The target was a glutaredoxin family protein from cyanobacteria (Cyanophyceae), possibly a single domain of the full protein. The site was a patch around a short, threonine-bearing helical stretch, and the binder was an antibody Fv. All structures and binding outcomes here were computed, and none was measured in an assay.

Target sequence: MKQIIFYTKPGCHLCEGLAEKLAQVTQVEFQLEMRDITTNPQWFTRYQYEIPVLCLLENGQEKELPRFPPRMAVAKLEEKLAGYLA

Starting design: VH: EVQLVESGGGLVQPGGSLRLSCAASGFTLSDSGMHWVRQAPGKGLEWVASIYTFSGTTSYADSVKGRFTISADTSKNTAYLQMNSLRAEDTAVYYCARFNVEPPPPPNYFDYWGQGTLVTVSS VL: DIQMTQSPSSLSASVGDRVTITCRASQSIGYNLAWYQQKPGKAPKLLIYSASSLQSGVPSRFSGSRSGTDFTLTISSLQPEDFATYYCQQYRFSKATFGQGTKVEIK

Numbering runs sequentially along each chain. Binder residues carry VH or VL, and unlabelled residues belong to the target. At the start, the second and third VH loops, CDR-H2 and CDR-H3, held the stretch from T38 to F44. A script chose each round's mutations and applied them to the best design so far, called the reference.

Round 1 made two changes in CDR-H2, VH F54→P and VH S55→D. The phenylalanine had rested against T38 through P41 and F44, while the serine touched F44 and hydrogen-bonded to the T38 backbone. The predicted outcome was a steep decline in binding, with no reliable placement of the antibody. Proline removes the broad ring and constrains the loop, and aspartate adds charge, so either could have been responsible.

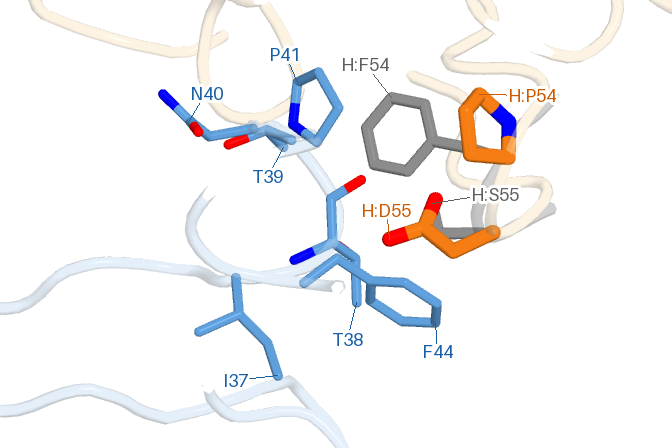
VH F54→P and VH S55→D near target T38 through P41 and F44, with old side chains gray, new ones orange and target residues blue. Each close-up shows one of several predicted models, with close polar atoms joined by dashes; the text goes by what most predictions agree on, which may be fewer bonds.

Round 2 tried VH P106→Q in CDR-H3 and VL R92→Y in CDR-L3, where neither original residue had a steady contact. With these, predicted engagement was enhanced, and the pair entered the reference. The tyrosine lay against E33 and M34 and hydrogen-bonded to the M34 backbone, while the glutamine only grazed N40. VL F93 also reached T8 and M34, and VH P107 met T39. Bringing VL onto the target's strands probably helped, though neither mutation was tested alone.

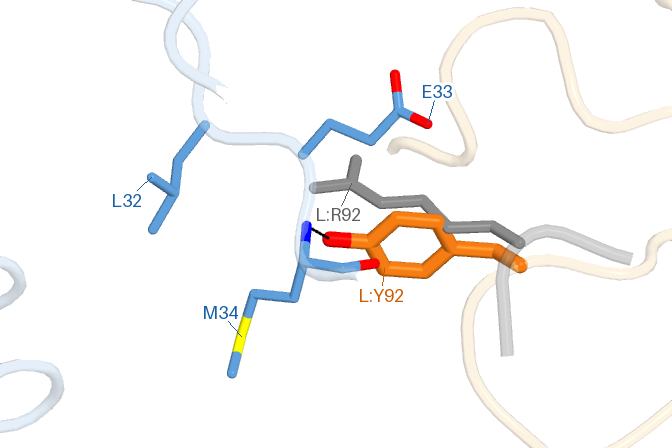
VL R92→Y beside target L32, E33 and M34.

Round 3 combined VH F54→Y, at the ring covering T38 through P41 and F44, with VH P103→T, at a proline that brushed Q42. This variant's predicted engagement faded sharply, and its position became uncertain. The added hydroxyl may have fitted poorly, or CDR-H3 may have needed the proline's stiffness.

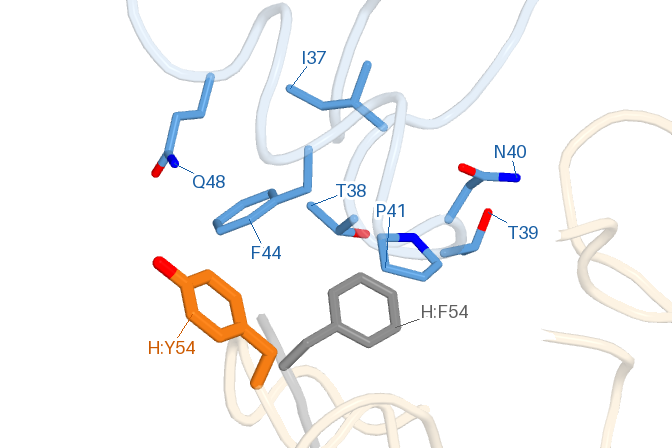
VH F54→Y beside target T38 through P41 and F44.

Round 4 paired VH F54→Y with VH S55→V, altering the same ring and the serine bonded to the T38 backbone. These left the binder far weaker than the reference in the prediction, without a trustworthy complex. Valine cannot make that side-chain hydrogen bond, but the recurring tyrosine was also a suspect.

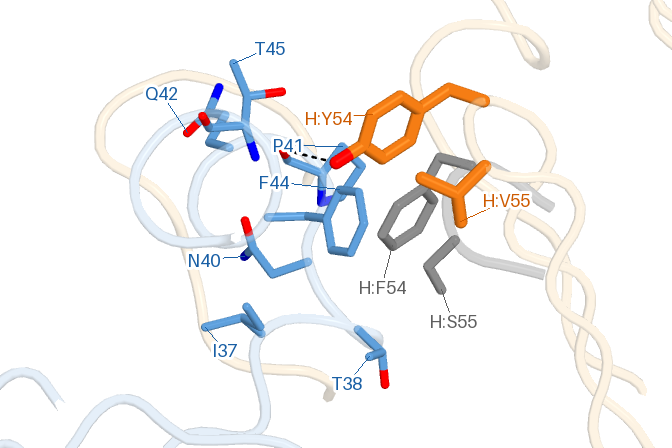
VH F54→Y and VH S55→V near target T38, N40, P41 and F44.

In round 5, VH Y52→L replaced a CDR-H2 ring resting on T39, and VH P104→D replaced a proline lightly touching Q42. The computed result was a large drop in binding and no dependable pose. Either the reduced cover over T39 or a looser, charged CDR-H3 could have been the cause.

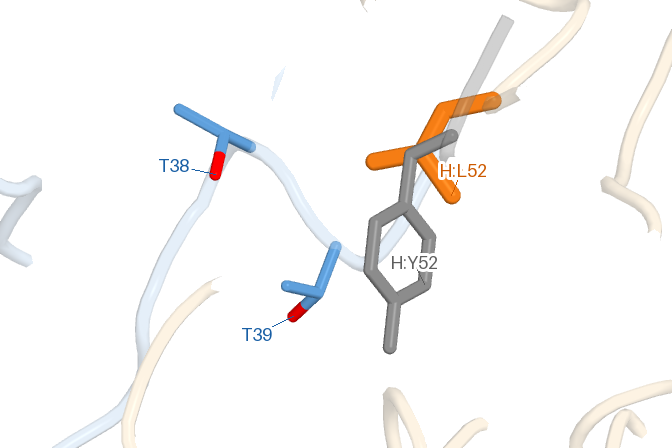
VH Y52→L beside target T38 and T39.

Round 6 tested VH Y52→N at the T39 contact, along with VL N32→R at a CDR-L1 residue that skimmed E33. Engagement was predicted to be badly impaired, and no convincing arrangement emerged. Asparagine offers little nonpolar surface for a threonine's methyl group, and arginine may have been too bulky, despite the nearby negative charge.

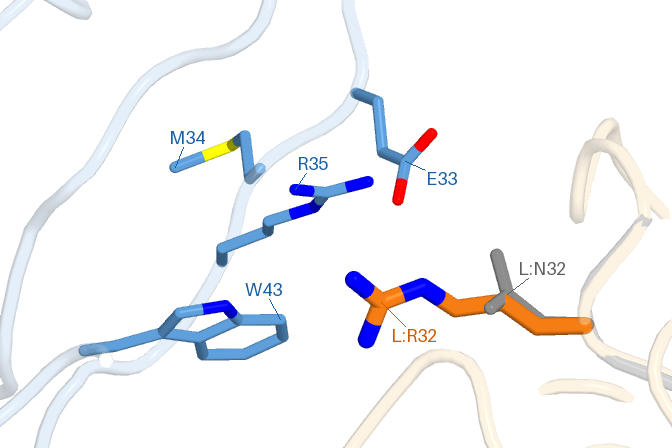
VL N32→R near target E33, M34, R35 and W43.

Round 7 introduced VH S55→K and VL Y92→V. The serine had bonded to the T38 backbone, and the tyrosine had covered E33 and M34 while bonding to the M34 backbone. The variant's predicted engagement intensified, making it the reference.

The antibody shifted on the target. The lysine had no steady contact, VH T57 lost its hydrogen bond to T38, and VH P105 left Q42. However, the valine still touched M34, and VL Y31 settled against Q31 and L32, forming a backbone-to-backbone hydrogen bond with L32. The smaller side chain at VL 92 may have let CDR-L1 approach the strand, a gain that apparently outweighed the lost bonds.

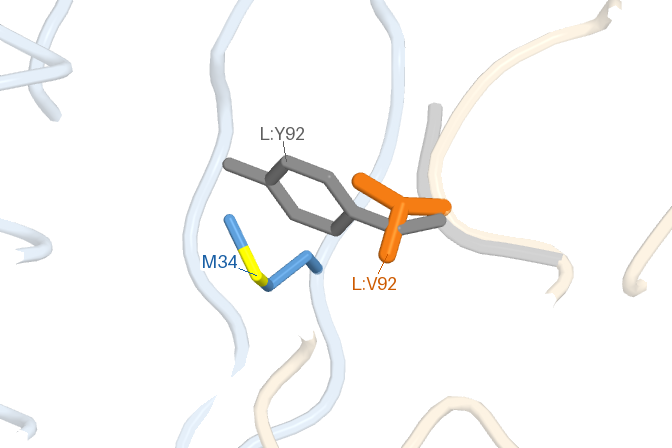
VL Y92→V beside target M34.

Round 8 brought together VH F54→Y, VH P105→L and VH P107→T. The phenylalanine now lay against T39, N40 and P41, both prolines grazed W43, and VH P107 also brushed T39. The modelled binder was much less potent and could not be placed reliably. Losing the prolines could have relaxed CDR-H3, adding to any cost of the tyrosine.

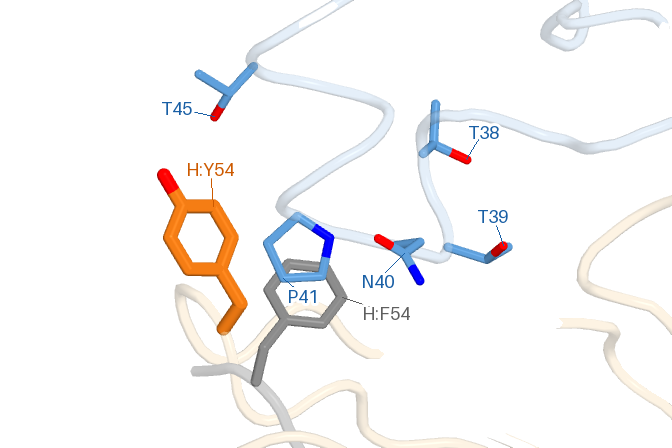
VH F54→Y near target T39, N40 and P41.

Round 9 made the changes VH Y52→F, VH Q106→G and VL S28→L. The tyrosine had rested on T39, the glutamine had skimmed E33 and R35, and the CDR-L1 serine had just reached A19, A23 and M34. Predicted binding improved, and all three were carried forward. The phenylalanine kept the T39 contact, and the glycine remained marginal, near E33. The leucine nestled among A19, A23, L32 and M34, a nonpolar patch between helix and strand. Filling that patch was the likeliest source of the gain, although it was not isolated.

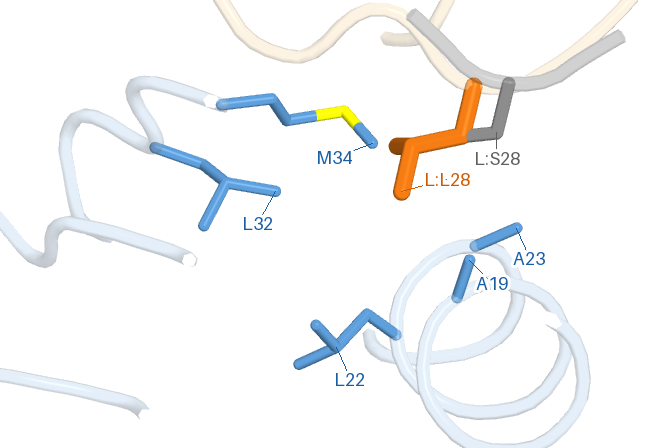
VL S28→L among target A19, L22, A23, L32 and M34.

Round 10 tried VH N108→Y, VL L28→S and VL S94→G. The leucine had occupied the nonpolar patch, the asparagine had grazed T39, and the serine had brushed D36 and T39. With these mutations, predicted engagement fell steeply and the pose became unreliable. Emptying the patch probably hurt, but earlier references had managed with serine there, so the other mutations may have contributed.

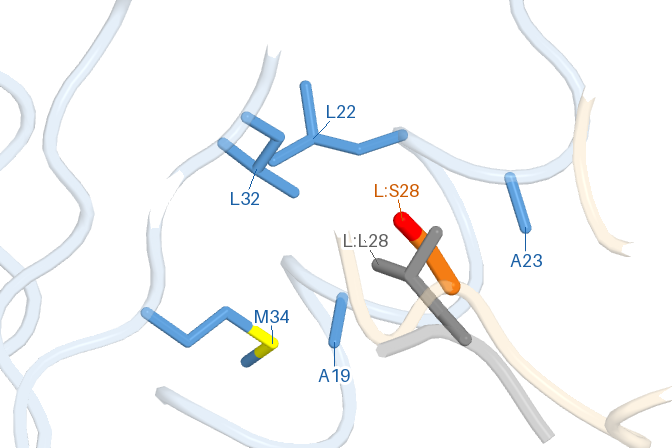
VL L28→S among target A19, L22, A23, L32 and M34.

Round 11 combined VH P105→T with VL F93→Q. The proline had touched W43 and bonded through its backbone to R35, while the phenylalanine lay across T8, K9, P10 and D36. The variant's computed engagement faded drastically, leaving no credible complex. Glutamine is a poor substitute for a flat nonpolar ring, and threonine may have changed the loop's shape.

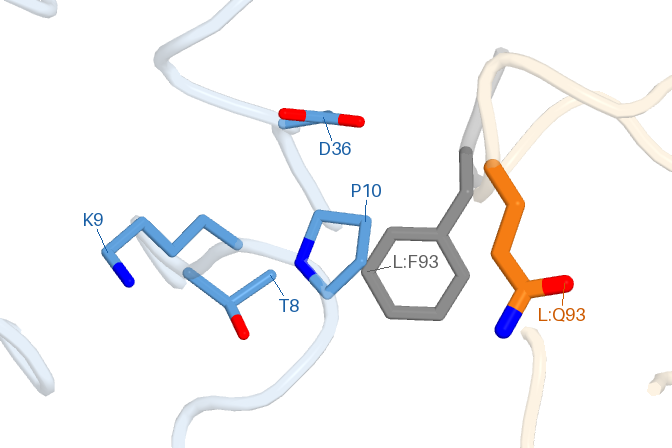
VL F93→Q beside target T8, K9, P10 and D36.

Round 12 tested VL Y31→L and VL V92→H, at the residues holding Q31 and L32, and M34, respectively. The pair was predicted to make the binder far less potent, with no settled position. Leucine could in principle keep the backbone bond to L32, but the ring may have helped align it. Histidine may also have crowded M34 in this pose.

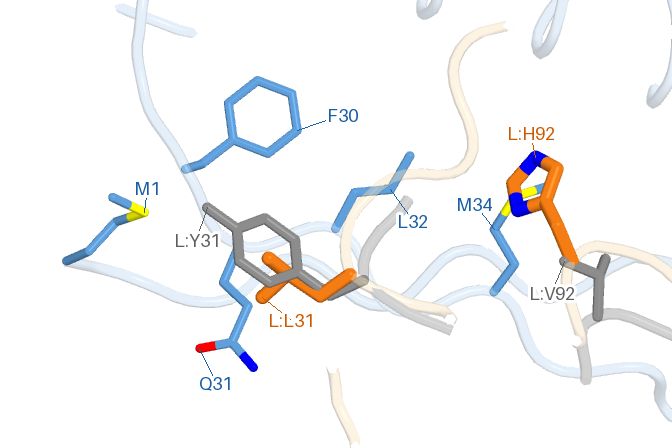
VL Y31→L and VL V92→H near target Q31, L32 and M34.

In round 13, VH F54→Y altered the ring against N40 and P41, and VH N108→D altered the residue grazing T39. The predicted outcome was a decline in binding, milder than the earlier collapses. The tyrosine kept P41 but lost N40, and the aspartate made no steady contact. Every variant with this tyrosine had now lost, which suggested an unwelcome hydroxyl, though another mutation always accompanied it.

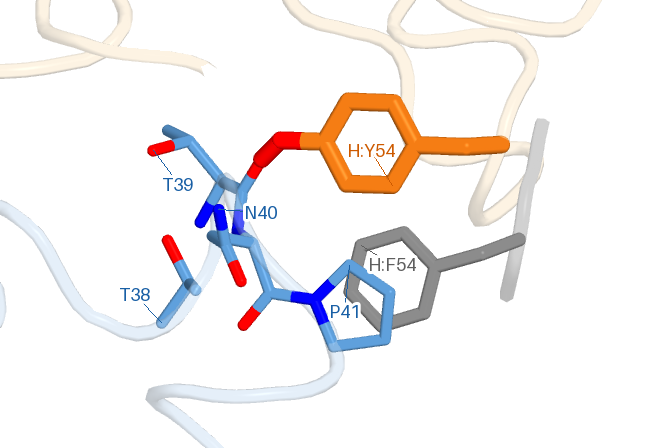
VH F54→Y beside target T38 through P41.

Round 14 introduced VH F52→L, at the ring resting on T39, and VH F99→W, at a CDR-H3 residue with no steady contact. Predicted engagement was enhanced, and both joined the reference. The leucine and the tryptophan each lay against T39, so the larger ring may have complemented its smaller neighbour. Leucine at VH 52 was evidently workable, which suggested that round 5 had failed through VH P104→D or its different surroundings.

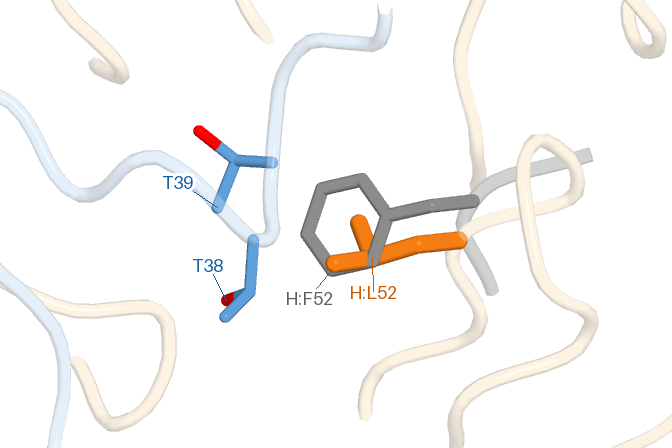
VH F52→L beside target T38 and T39.

Round 15 combined VH K55→G, VH G106→D and VL G30→K. The old residues had only light contacts, with F44, with W43, and with L32 and M34, respectively. This variant's predicted engagement dropped heavily, and it had no dependable placement. Such faint contacts did not explain the loss, but the replaced glycines may have allowed tight turns or a close approach.

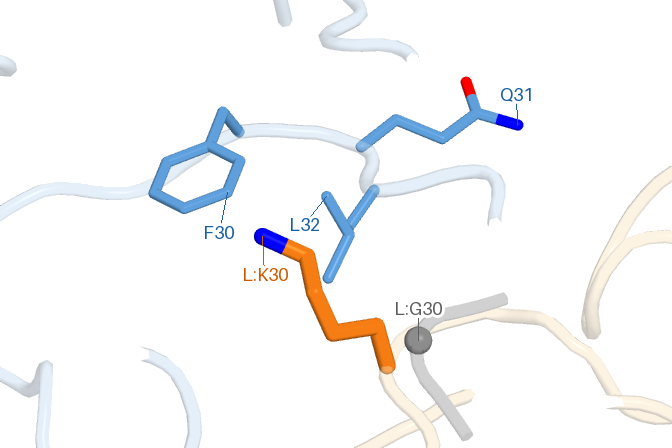
VL G30→K near target F30, Q31 and L32.

Round 16 paired VL L28→S, at the leucine in the nonpolar patch, with VL V92→Y, at the valine against M34. Together they made the modelled binder much less potent, and its pose was uncertain. Both residues had appeared in an earlier reference, but the shifted antibody may have come to depend on the leucine and to lack room for the tyrosine.

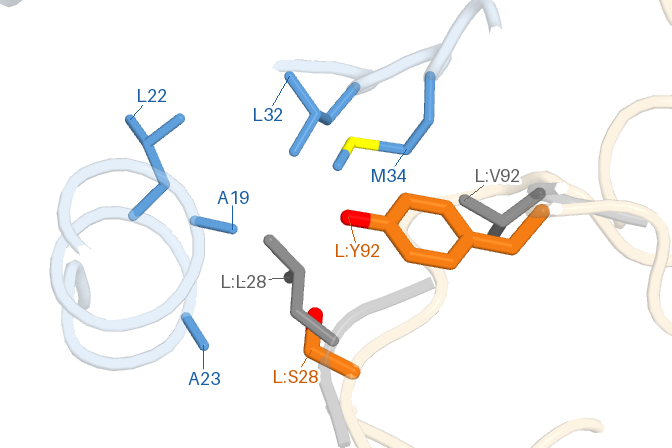
VL L28→S and VL V92→Y near target A19, A23, L32 and M34.

The best design overall came from round 14. It had a confidently modelled interface and was predicted to bind far better than the start. Its net mutations were VH Y52→L, VH S55→K, VH F99→W, VH P106→G, VL S28→L and VL R92→V.

Final design: VH: EVQLVESGGGLVQPGGSLRLSCAASGFTLSDSGMHWVRQAPGKGLEWVASILTFKGTTSYADSVKGRFTISADTSKNTAYLQMNSLRAEDTAVYYCARWNVEPPPGPNYFDYWGQGTLVTVSS VL: DIQMTQSPSSLSASVGDRVTITCRASQLIGYNLAWYQQKPGKAPKLLIYSASSLQSGVPSRFSGSRSGTDFTLTISSLQPEDFATYYCQQYVFSKATFGQGTKVEIK

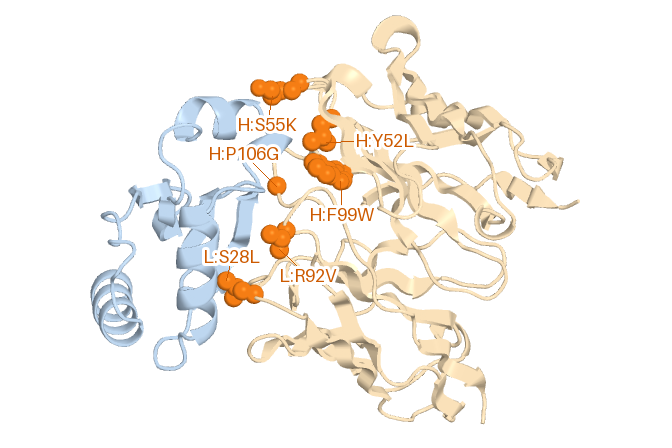
The whole final complex, with the target pale blue, the binder pale orange and side chains that differ from the start as orange spheres.

Taken together, the predictions favored a binder that covered both the helical stretch and the neighbouring strand, mostly with nonpolar side chains. On the helical side, they favored phenylalanine at VH 54 against N40, P41 and F44, with leucine at VH 52 and tryptophan at VH 99 around T39. VH N108 added a hydrogen bond to T39.

Along the strand, they favored leucine at VL 28 in the A19, A23, L32 and M34 patch, and a compact valine at VL 92 against M34. Aromatic rings suited VL 31, over Q31 and L32, and VL 93, over T8 through P10 and D36. VL Y31 and VL N32 also hydrogen-bonded to the backbone of L32 and M34, respectively.

The predictions disfavored tyrosine at VH 54, polar replacements for the nonpolar contacts, charged residues in place of the loop glycines, and loss of the CDR-H3 prolines other than VH P106. Because mutations always came in groups, these were patterns across variants rather than verdicts on single residues.